# Mutating a nanobody against exodeoxyribonuclease III

The target is exodeoxyribonuclease III from Betaproteobacteria, possibly a single domain of it.

Target sequence: MPKIVSANLNGIRSAAKKGFFEWLQKEAPDFVCVQELKAQAADMTEDFLAPAGYVGHFHYAQKKGYSGVGVYSRRQPDSVRIGFGNTEFDDEGRYVECDYGDLTVISVFGRSCCWLF

Starting nanobody, numbered sequentially rather than by an antibody scheme: EVQLVESGGGLVQPGGSLRLSCAASGRTFSIYAAGWYRQAPGKGRELVAGIYWSSGSTGYADSVKGRFTISRDNAKNTLYLQMNSLRPEDTAVYYCAFLFASGGGFGEIIEEYWGQGTLVTVSS

The predicted pose of the binder on its target:
């Protein structure tokens, strides 16, 4: 079974300063769903977008410093869906879905990838 | 590291009952939630039942409501599934999964751990 982790970062820049990317390299999970990026595309450095050994896919909010979710994984997805397909809800950066054929990993506000109630 | 040991699977006739157990051991983490998933041949894995560890709040797939009961023993870090009125369509490999909450210093972490699976066969 793949190792899947969900992490509420409360700001990816703050989490980086507090050791998130060091933790990522040490624990080396297969998939990490991240929430509360609190950053937009312009704030994302290459180190945040594609840390060593990982690719990342993100949904950013329109509002600066707010929300945002993403998936880090060790392999490329077959397809990626960003948002729910509704512009009223998709402005808040709450949904990214990565399909790997044998597995689909979803990062969504307040939820683990494999826990749906 | 964390180990999950499932037990209680087997062959049972339609209308029968089984009780699955899943004991968590290893590193000490706060259990956030746990659940049972199943995978029938040629189908995807589906959530059967889940329980939030602290509150005991439960949820069930529609296909098992009224027949299956999820429970936990908080002191033993053990998850249970009581399966009653079993039907052939309940035949599957059943997996337990635990969600462990921890802090990495940088934020809140939920880690998923999965058992190896236990086969339940419901057949005449």
């Amino acid at each position: 079974m793949p190792k899947i982790v969900s992490a509420n970062l409360n700001g990816i820049r703050s989490a980086a300063k507090k050791g998130f990317f060091e933790w990522l390299q040490k624990e080396a999970p297969d998939f990490v769903c991240v929430q509360e990026l609190k950053a937009q595309a312009a704030d994302m450095t290459e180190d945040f977008l594609a840390p060593a050994g990982y690719v990342g896919h993100f949904h950013y909010a329109q509002k600066k410093g707010y929300s945002g979710v993403g998936v880090y994984s060790r392999r490329q997805p077959d397809s990626v869906r960003i948002g729910f397909g509704n512009t009223e809800f998709d402005d808040e950066g709450r949904y990214v879905e990565c399909d790997y054929g044998d597995l689909t990993v979803i990062s969504v506000f307040g939820r683990s990838c494999c826990w749906l109630f | 590291e964390v180990q999950l040991v499932e037990s209680g699977g087997g062959l049972v006739q339609p209308g029968g009952s089984l009780r699955l157990s899943c004991a968590a051991s290893g590193r000490t983490f706060s259990i956030y939630a746990a659940g049972w998933y199943r995978q029938a041949p040629g189908k995807g894995r589906e959530l059967v039942a889940g329980i939030y560890w602290s509150s005991g709040s439960t949820g069930y797939a529609d296909s098992v409501k009224g027949r299956f009961t999820i429970s936990r023993d908080n002191a033993k870090n053990t998850l249970y599934l009581q399966m009653n009125s079993l039907r052939p369509e309940d035949t599957a490999v059943y997996y337990c999964a635990f969600l462990f909450a921890s802090g990495g210093g940088f934020g809140e972490i939920i880690e998923e751990y999965w058992g190896q699976g236990t086969l339940v066969t419901v057949s005449s």

Every structure here, and every gain, loss or tie in binding, is computed rather than measured.

## Round 1: A33->G and E112->L

Binder A33, in CDR1, rests against target W115, while binder E112, in CDR3, makes a backbone hydrogen bond with target I4. The prediction is that A33->G with E112->L strengthens binding, so this becomes the running best.

G33 has no lasting contact, but L112 keeps the backbone bond and also packs against target W115. Leucine plausibly suits that aromatic ring better than glutamate does, though neither mutation is tested alone.

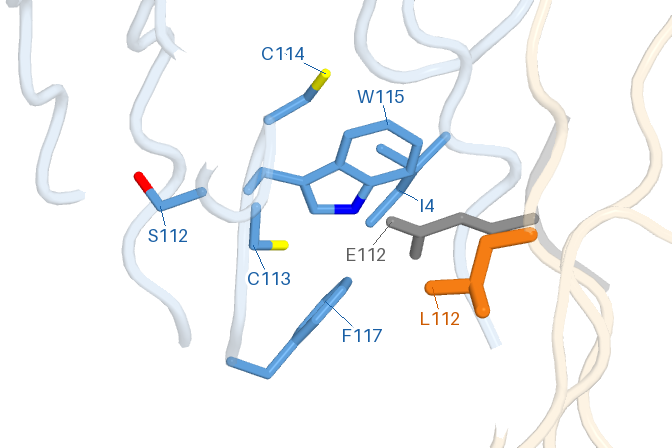
E112->L near target I4 and W115, with the old side chain gray, the new one orange and target residues blue. Dashes in these pictures mark polar contacts in a single prediction; the discussion ignores those that don't recur across predictions.

## Round 2: G105->R and F106->L

In the binder's CDR3, G105 grazes target K18, and F106 nestles among target L9, A15, K18, F20 and W23. With G105->R and F106->L, the predicted hold on the target is far looser, and the running best stands.

The variant cannot be placed reliably on the target. Leucine may be too small for this largely hydrophobic patch, and arginine may repel target K18.

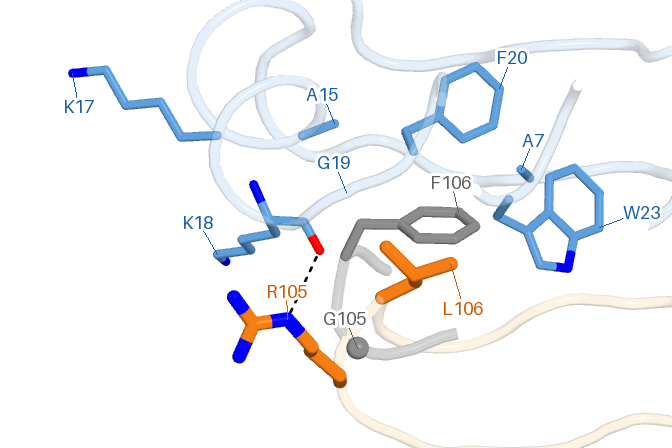
F106->L and G105->R beside target A15, K18, F20 and W23.

## Round 3: G105->F and F106->H

The same binder positions, one skimming target K18 and the other covering the hydrophobic patch, receive G105->F and F106->H. The computed binding call is a large loss, so both are dropped.

No trustworthy pose emerges. Histidine keeps a ring but is smaller and more polar, and a phenylalanine next door apparently cannot compensate. Losing glycine's flexibility could also contribute.

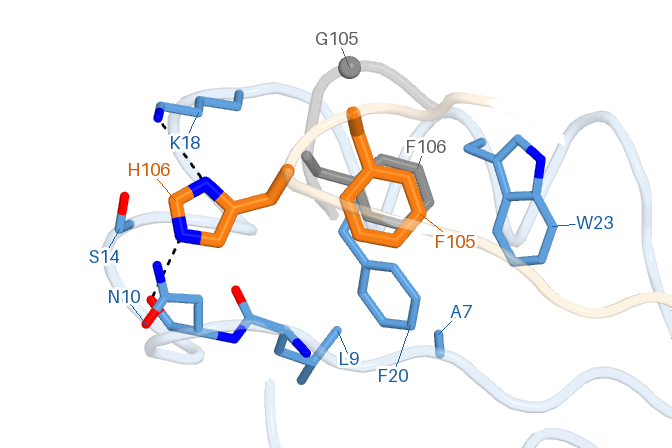
F106->H and G105->F beside target L9, K18, F20 and W23.

## Round 4: A101->P

Binder A101, in CDR3, has no consistent contact with the target. The expectation is that A101->P strengthens binding, and it joins the running best.

The proline has no regular partner either. Elsewhere, binder Y52 gains packing against target W115, and binder E111 loses its packing against target V5. Proline restricts the backbone, so it may help by holding the loop in a useful shape.

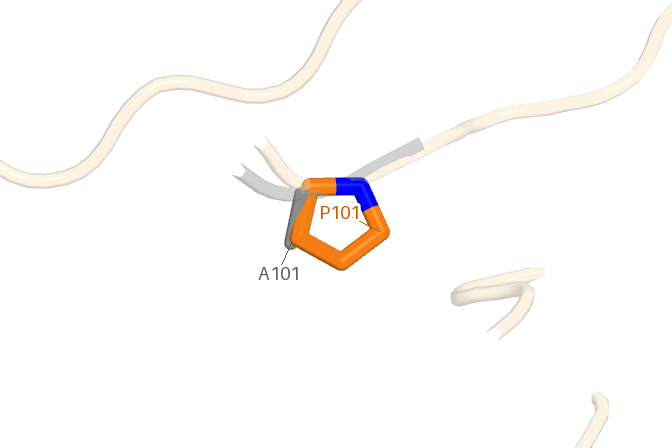
A101->P, with no target residue near enough to be drawn.

## Round 5: L99->M and I109->D

Within CDR3, binder L99 brushes target C113, and binder I109 leans on target W23. L99->M with I109->D makes the modelled grip much looser, and neither is kept.

The binder's placement is too uncertain to read contacts from. Aspartate is the likelier culprit, since burying a charge against tryptophan means stripping away its water, but methionine's share is unknown.

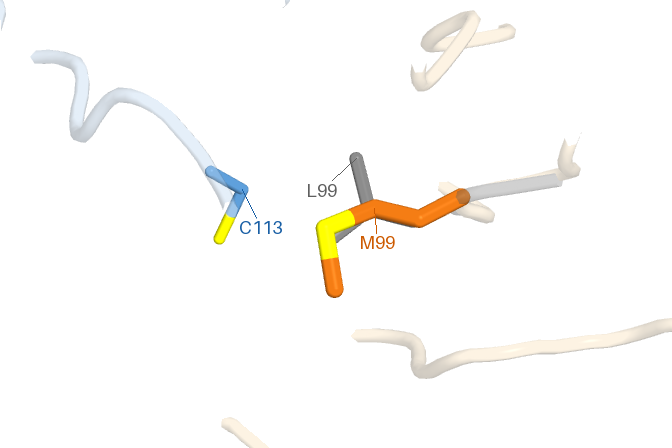
L99->M near target C113, with the variant laid onto the earlier design's pose.

## Round 6: A97->Y

Binder A97 sits at the base of CDR3, without a steady target partner. For A97->Y, the predicted verdict is a loss, so alanine stays in the running best.

The tyrosine finds no partner, while binder R45 loses its packing against target M1 and binder W114 loses a hydrogen bond to the backbone of target P2. In this setting, the extra bulk seems to disturb nearby framework contacts for no return.

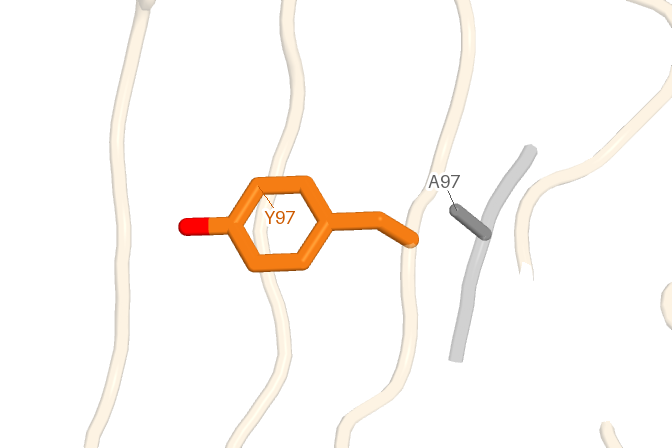
A97->Y, with no target residue within drawing range.

## Round 7: Y52->H and I110->V

Binder Y52, in CDR2, touches target W115. Binder I110, in CDR3, pairs its backbone with target S6 and packs against target S112. The prediction is that Y52->H with I110->V weakens binding, and both are set aside.

H52 makes no lasting contact, and V110 keeps the backbone bond but loses target S112. Valine may be one carbon too short, though this pair cannot separate the two effects.

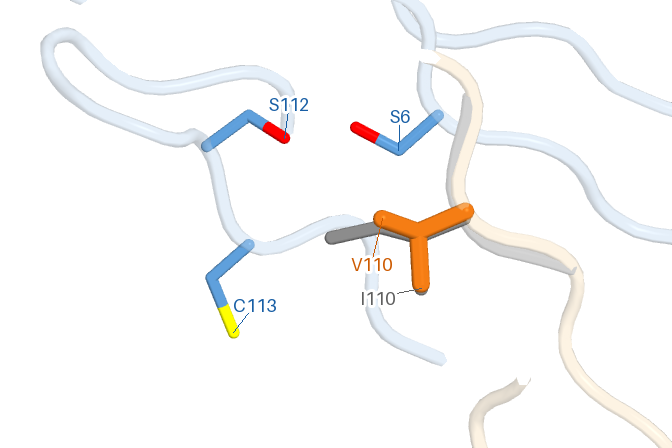
I110->V beside target S6, S112 and C113.

## Round 8: E108->P and E111->A

In CDR3, binder E108 shares a backbone hydrogen bond with target N8, while binder E111 lightly touches target I4 and V5. After E108->P and E111->A, the computed hold is far looser, leaving the running best in place.

There is no dependable pose. Proline lacks an amide hydrogen and fits poorly within paired strands, so it probably disrupts the pairing of CDR3 with the target. The alanine may add to the cost.

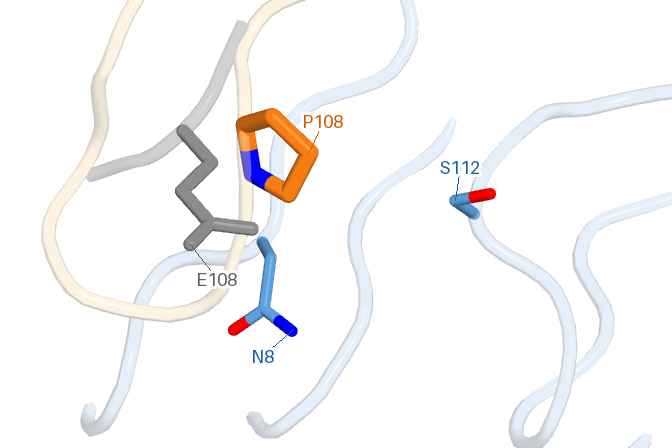
E108->P near target N8 and S112, overlaid on the earlier design's pose.

## Round 9: Y32->D and G105->E

Binder Y32, in CDR1, hydrogen-bonds to target S112 and packs against it and target C113. Binder G105 just reaches target K18. The predicted binding call for Y32->D with G105->E is essentially no change, and the pair is not adopted.

D32 only grazes target R111, and E105 only grazes target K18. Either the tyrosine's contacts matter little, or weak attraction between opposite charges offsets their loss.

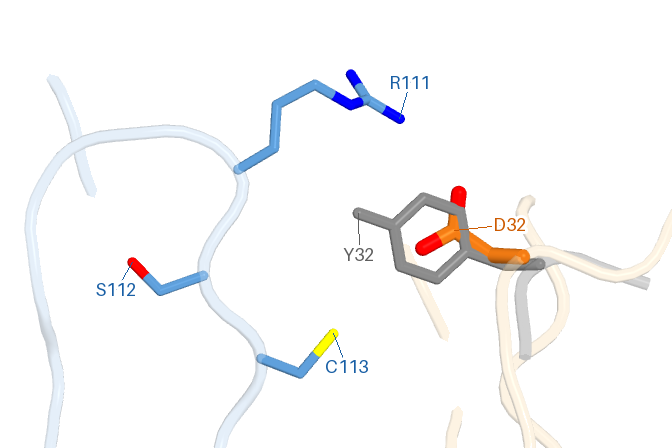
Y32->D beside target R111, S112 and C113.

## Round 10: G105->R and F106->L

This pair returns, now in a binder carrying P101. Binder G105 still skims target K18, and F106 still covers the patch around target F20 and W23. G105->R with F106->L is expected to weaken binding greatly, and is discarded.

Again no convincing pose forms, suggesting that whatever proline does for the loop cannot make up for these substitutions.

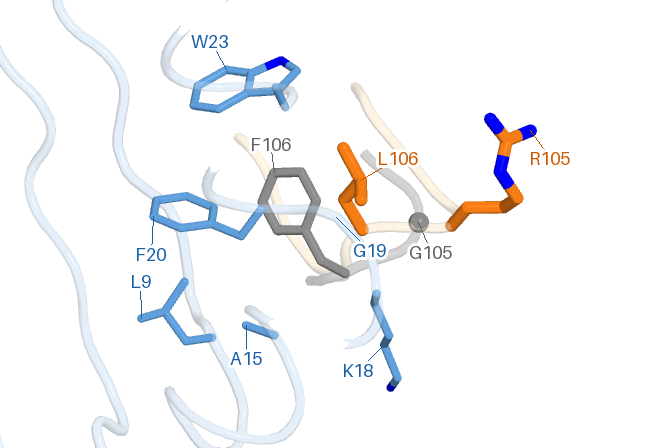
F106->L and G105->R among target L9, A15, K18, F20 and W23.

## Round 11: Y32->G and F106->L

Binder Y32 contacts target S112 and C113, and binder F106 occupies the hydrophobic patch. With Y32->G and F106->L, the predicted grip is much looser, so nothing carries forward.

The binder again lacks a reliable placement, this time without arginine at 105. Replacing F106 is the common thread with rounds 2, 3 and 10, which implicates it, although it has always had an accompanying mutation.

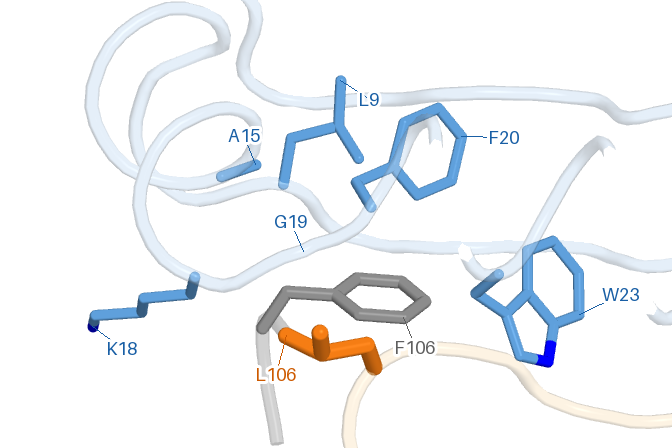
F106->L among target L9, A15, K18, F20 and W23.

## Round 12: F106->W and I110->M

Binder F106 lies in its patch, and binder I110 contacts target S6 and S112. The computed verdict on F106->W with I110->M is a large loss, and the running best stands.

W106 keeps phenylalanine's partners and adds target A7 and G19. M110 retains the backbone bond but, like valine, loses target S112. Touching more residues need not mean fitting better: tryptophan may crowd the patch, or isoleucine's branched shape may matter.

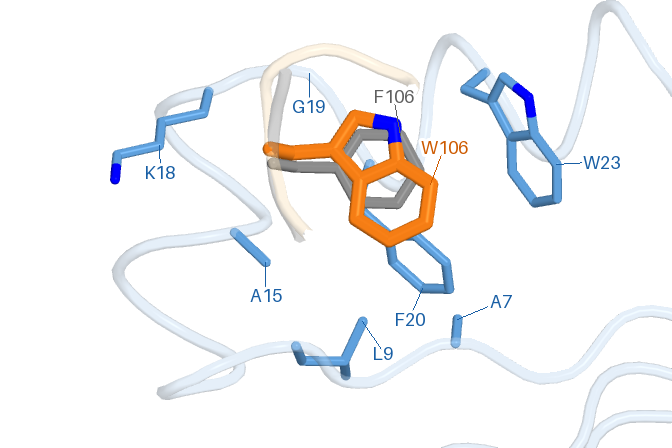
F106->W among target A7, L9, G19, F20 and W23.

## Round 13: Y52->R

Binder Y52 rests against target W115. The prediction is that Y52->R leaves binding about unchanged, so the running best keeps tyrosine.

Arginine gives up that packing and only brushes target R111. The tyrosine's contact therefore looks dispensable, which shifts suspicion for round 7 toward I110->V.

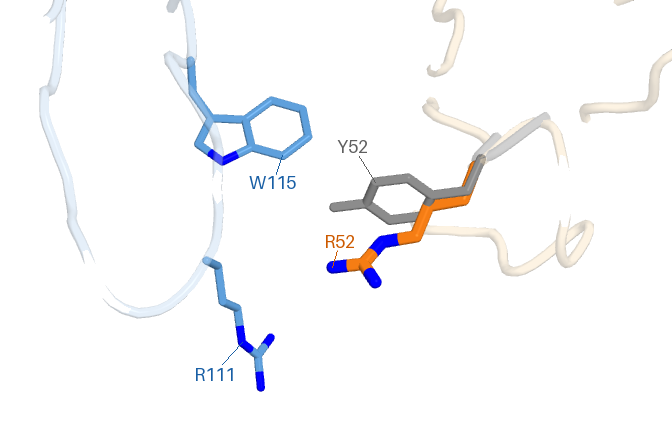
Y52->R near target R111 and W115.

## Round 14: L99->S and I109->F

Binder L99 grazes target C113, and binder I109 packs against target W23. L99->S with I109->F leaves the modelled hold far looser, and both are dropped.

No pose is firm enough to interpret. Phenylalanine preserves hydrophobicity at 109, so its shape may be the problem there, or serine may remove useful nonpolar bulk at 99.

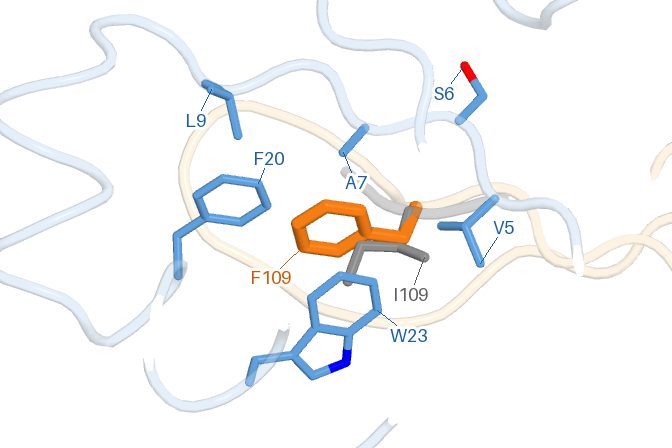
I109->F near target A7, F20 and W23, superimposed on the earlier design's pose.

## Round 15: G107->Q and E108->Y

Both CDR3 positions meet target N8, G107 with a light touch and E108 through a backbone hydrogen bond. The predicted binding call for G107->Q with E108->Y is a large loss, and neither is retained.

The complex cannot be modelled with confidence. Polar glutamine may suit the nearby hydrophobic patch poorly, or tyrosine may crowd the paired strands, but there are no contacts to settle this.

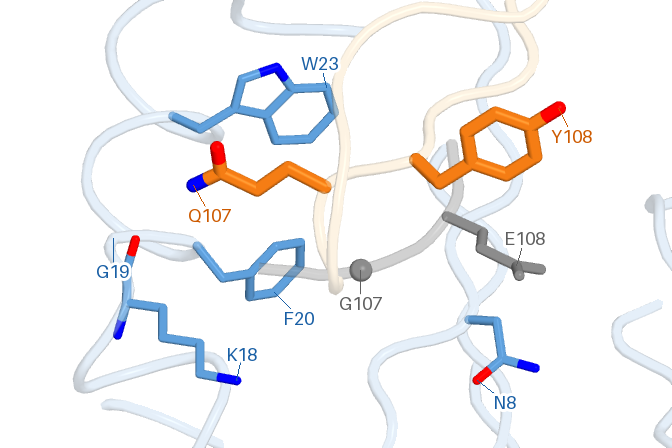
E108->Y and G107->Q near target N8, K18 and F20, laid onto the earlier design's pose.

## Round 16: L99->W and G107->M

Binder L99 and G107 make only glancing contact, with target C113 and N8 respectively. The expectation is that L99->W with G107->M strengthens binding, and this becomes the running best.

The pose shifts. W99 lies against target I4, V5 and S6, and M107 against target L9, A15 and F20. Binder F106 gives up target L9 and A15 but gains G19, while binder E108 and I110 add packing against target N8 and S6 respectively. The larger hydrophobic side chains probably fill underused space, though neither earns the credit alone.

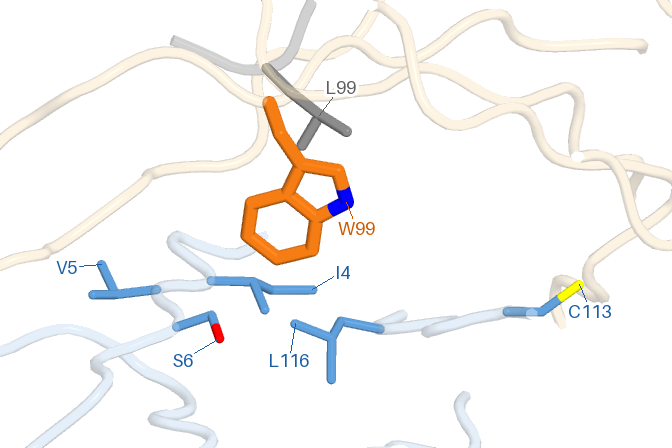
L99->W beside target I4, V5, S6 and C113.

## Round 17: Y52->R and A97->Y

Binder Y52 now packs against target C114 and hydrogen-bonds to its backbone, while binder A97 still has no regular partner. With Y52->R and A97->Y, the predicted hold is tighter, and both enter the running best.

R52 merely skims target G110, but Y97 packs against target W115. Binder W99 gains target C113 and W115, binder R45 trades target M1 for F117, and binder L47 loses target W115.

Tried singly before, Y52->R was neutral and A97->Y unfavorable. The shifted pose plausibly gives Y97 a partner it lacked, although cooperation between the two mutations is also possible.

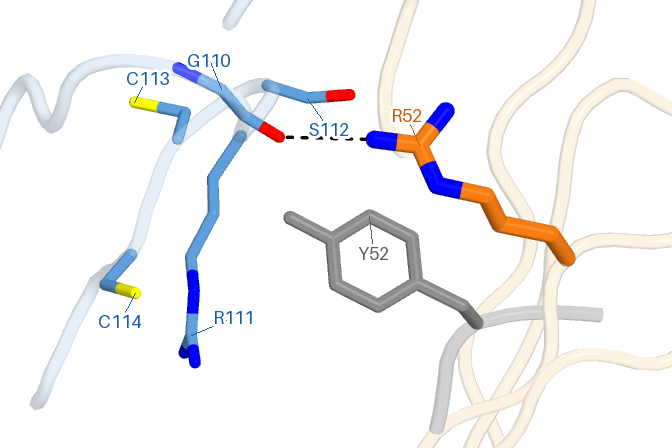
Y52->R near target G110, R111 and C114.

## Round 18: W99->Q and M107->G

Binder W99 touches target V5, S6, S112, C113 and W115, and binder M107 touches target L9, A15 and F20. The computed call for W99->Q with M107->G is a large loss in binding, so the running best stands.

The pose moves, leaving Q99 without lasting contact and G107 just brushing target N8. Binder F106 returns from target G19 to L9 and A15, and binder W114 gains target L116, but binder Y97 and E108 lose their packing against target W115 and N8 respectively. Hydrophobic bulk at 99, 107 or both seems to support neighboring contacts too.

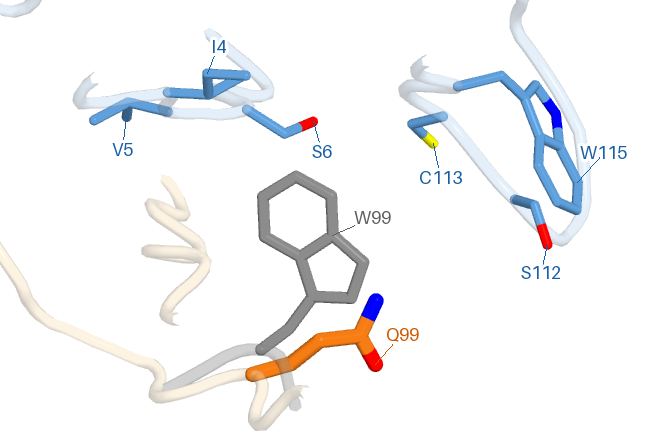
W99->Q beside target V5, S6, C113 and W115.

## What this target wants

The best design comes from round 17 and carries A33->G, Y52->R, A97->Y, L99->W, A101->P, G107->M and E112->L. It is predicted to bind far better than the starting nanobody, with moderate confidence in its interface.

Its sequence: EVQLVESGGGLVQPGGSLRLSCAASGRTFSIYGAGWYRQAPGKGRELVAGIRWSSGSTGYADSVKGRFTISRDNAKNTLYLQMNSLRPEDTAVYYCYFWFPSGGGFMEIIELYWGQGTLVTVSS

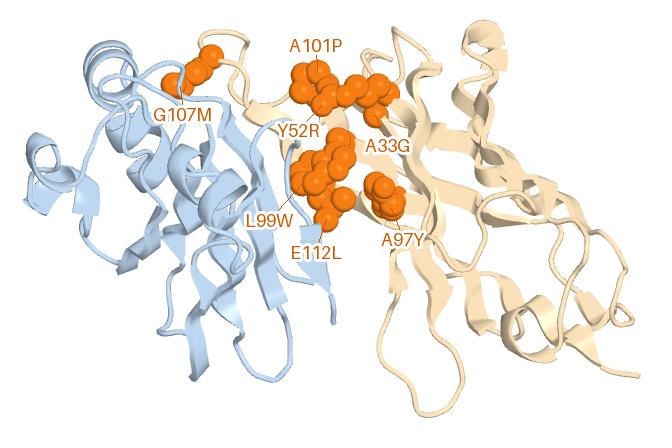
The whole final complex, with the target pale blue, the binder pale orange and side chains that differ from the start as orange spheres.

The predictions favor a CDR3 that runs alongside the target's first strand, with binder positions 108, 110 and 112 making backbone hydrogen bonds to target N8, S6 and I4. Isoleucine appears to suit binder 109 and 110. Beside them, phenylalanine at 106 and methionine at 107 share the hydrophobic patch around target L9, A15, F20 and W23.

They also favor aromatic and nonpolar side chains around target W115, supplied by binder Y37, Y97, W99 and L112. Binder framework residues R45, L47 and W114 cover the target's chain ends, and proline at binder 101 seems to help indirectly. Positions 32 and 52 look more tolerant.

The predictions disfavor variants that replace binder F106, I109 or I110, put proline in the paired stretch, or strip bulk from 99 and 107, though all of that evidence comes from paired mutations. Bulk with nothing to rest against is also best avoided: tyrosine at 97 is part of a predicted gain only where it reaches target W115.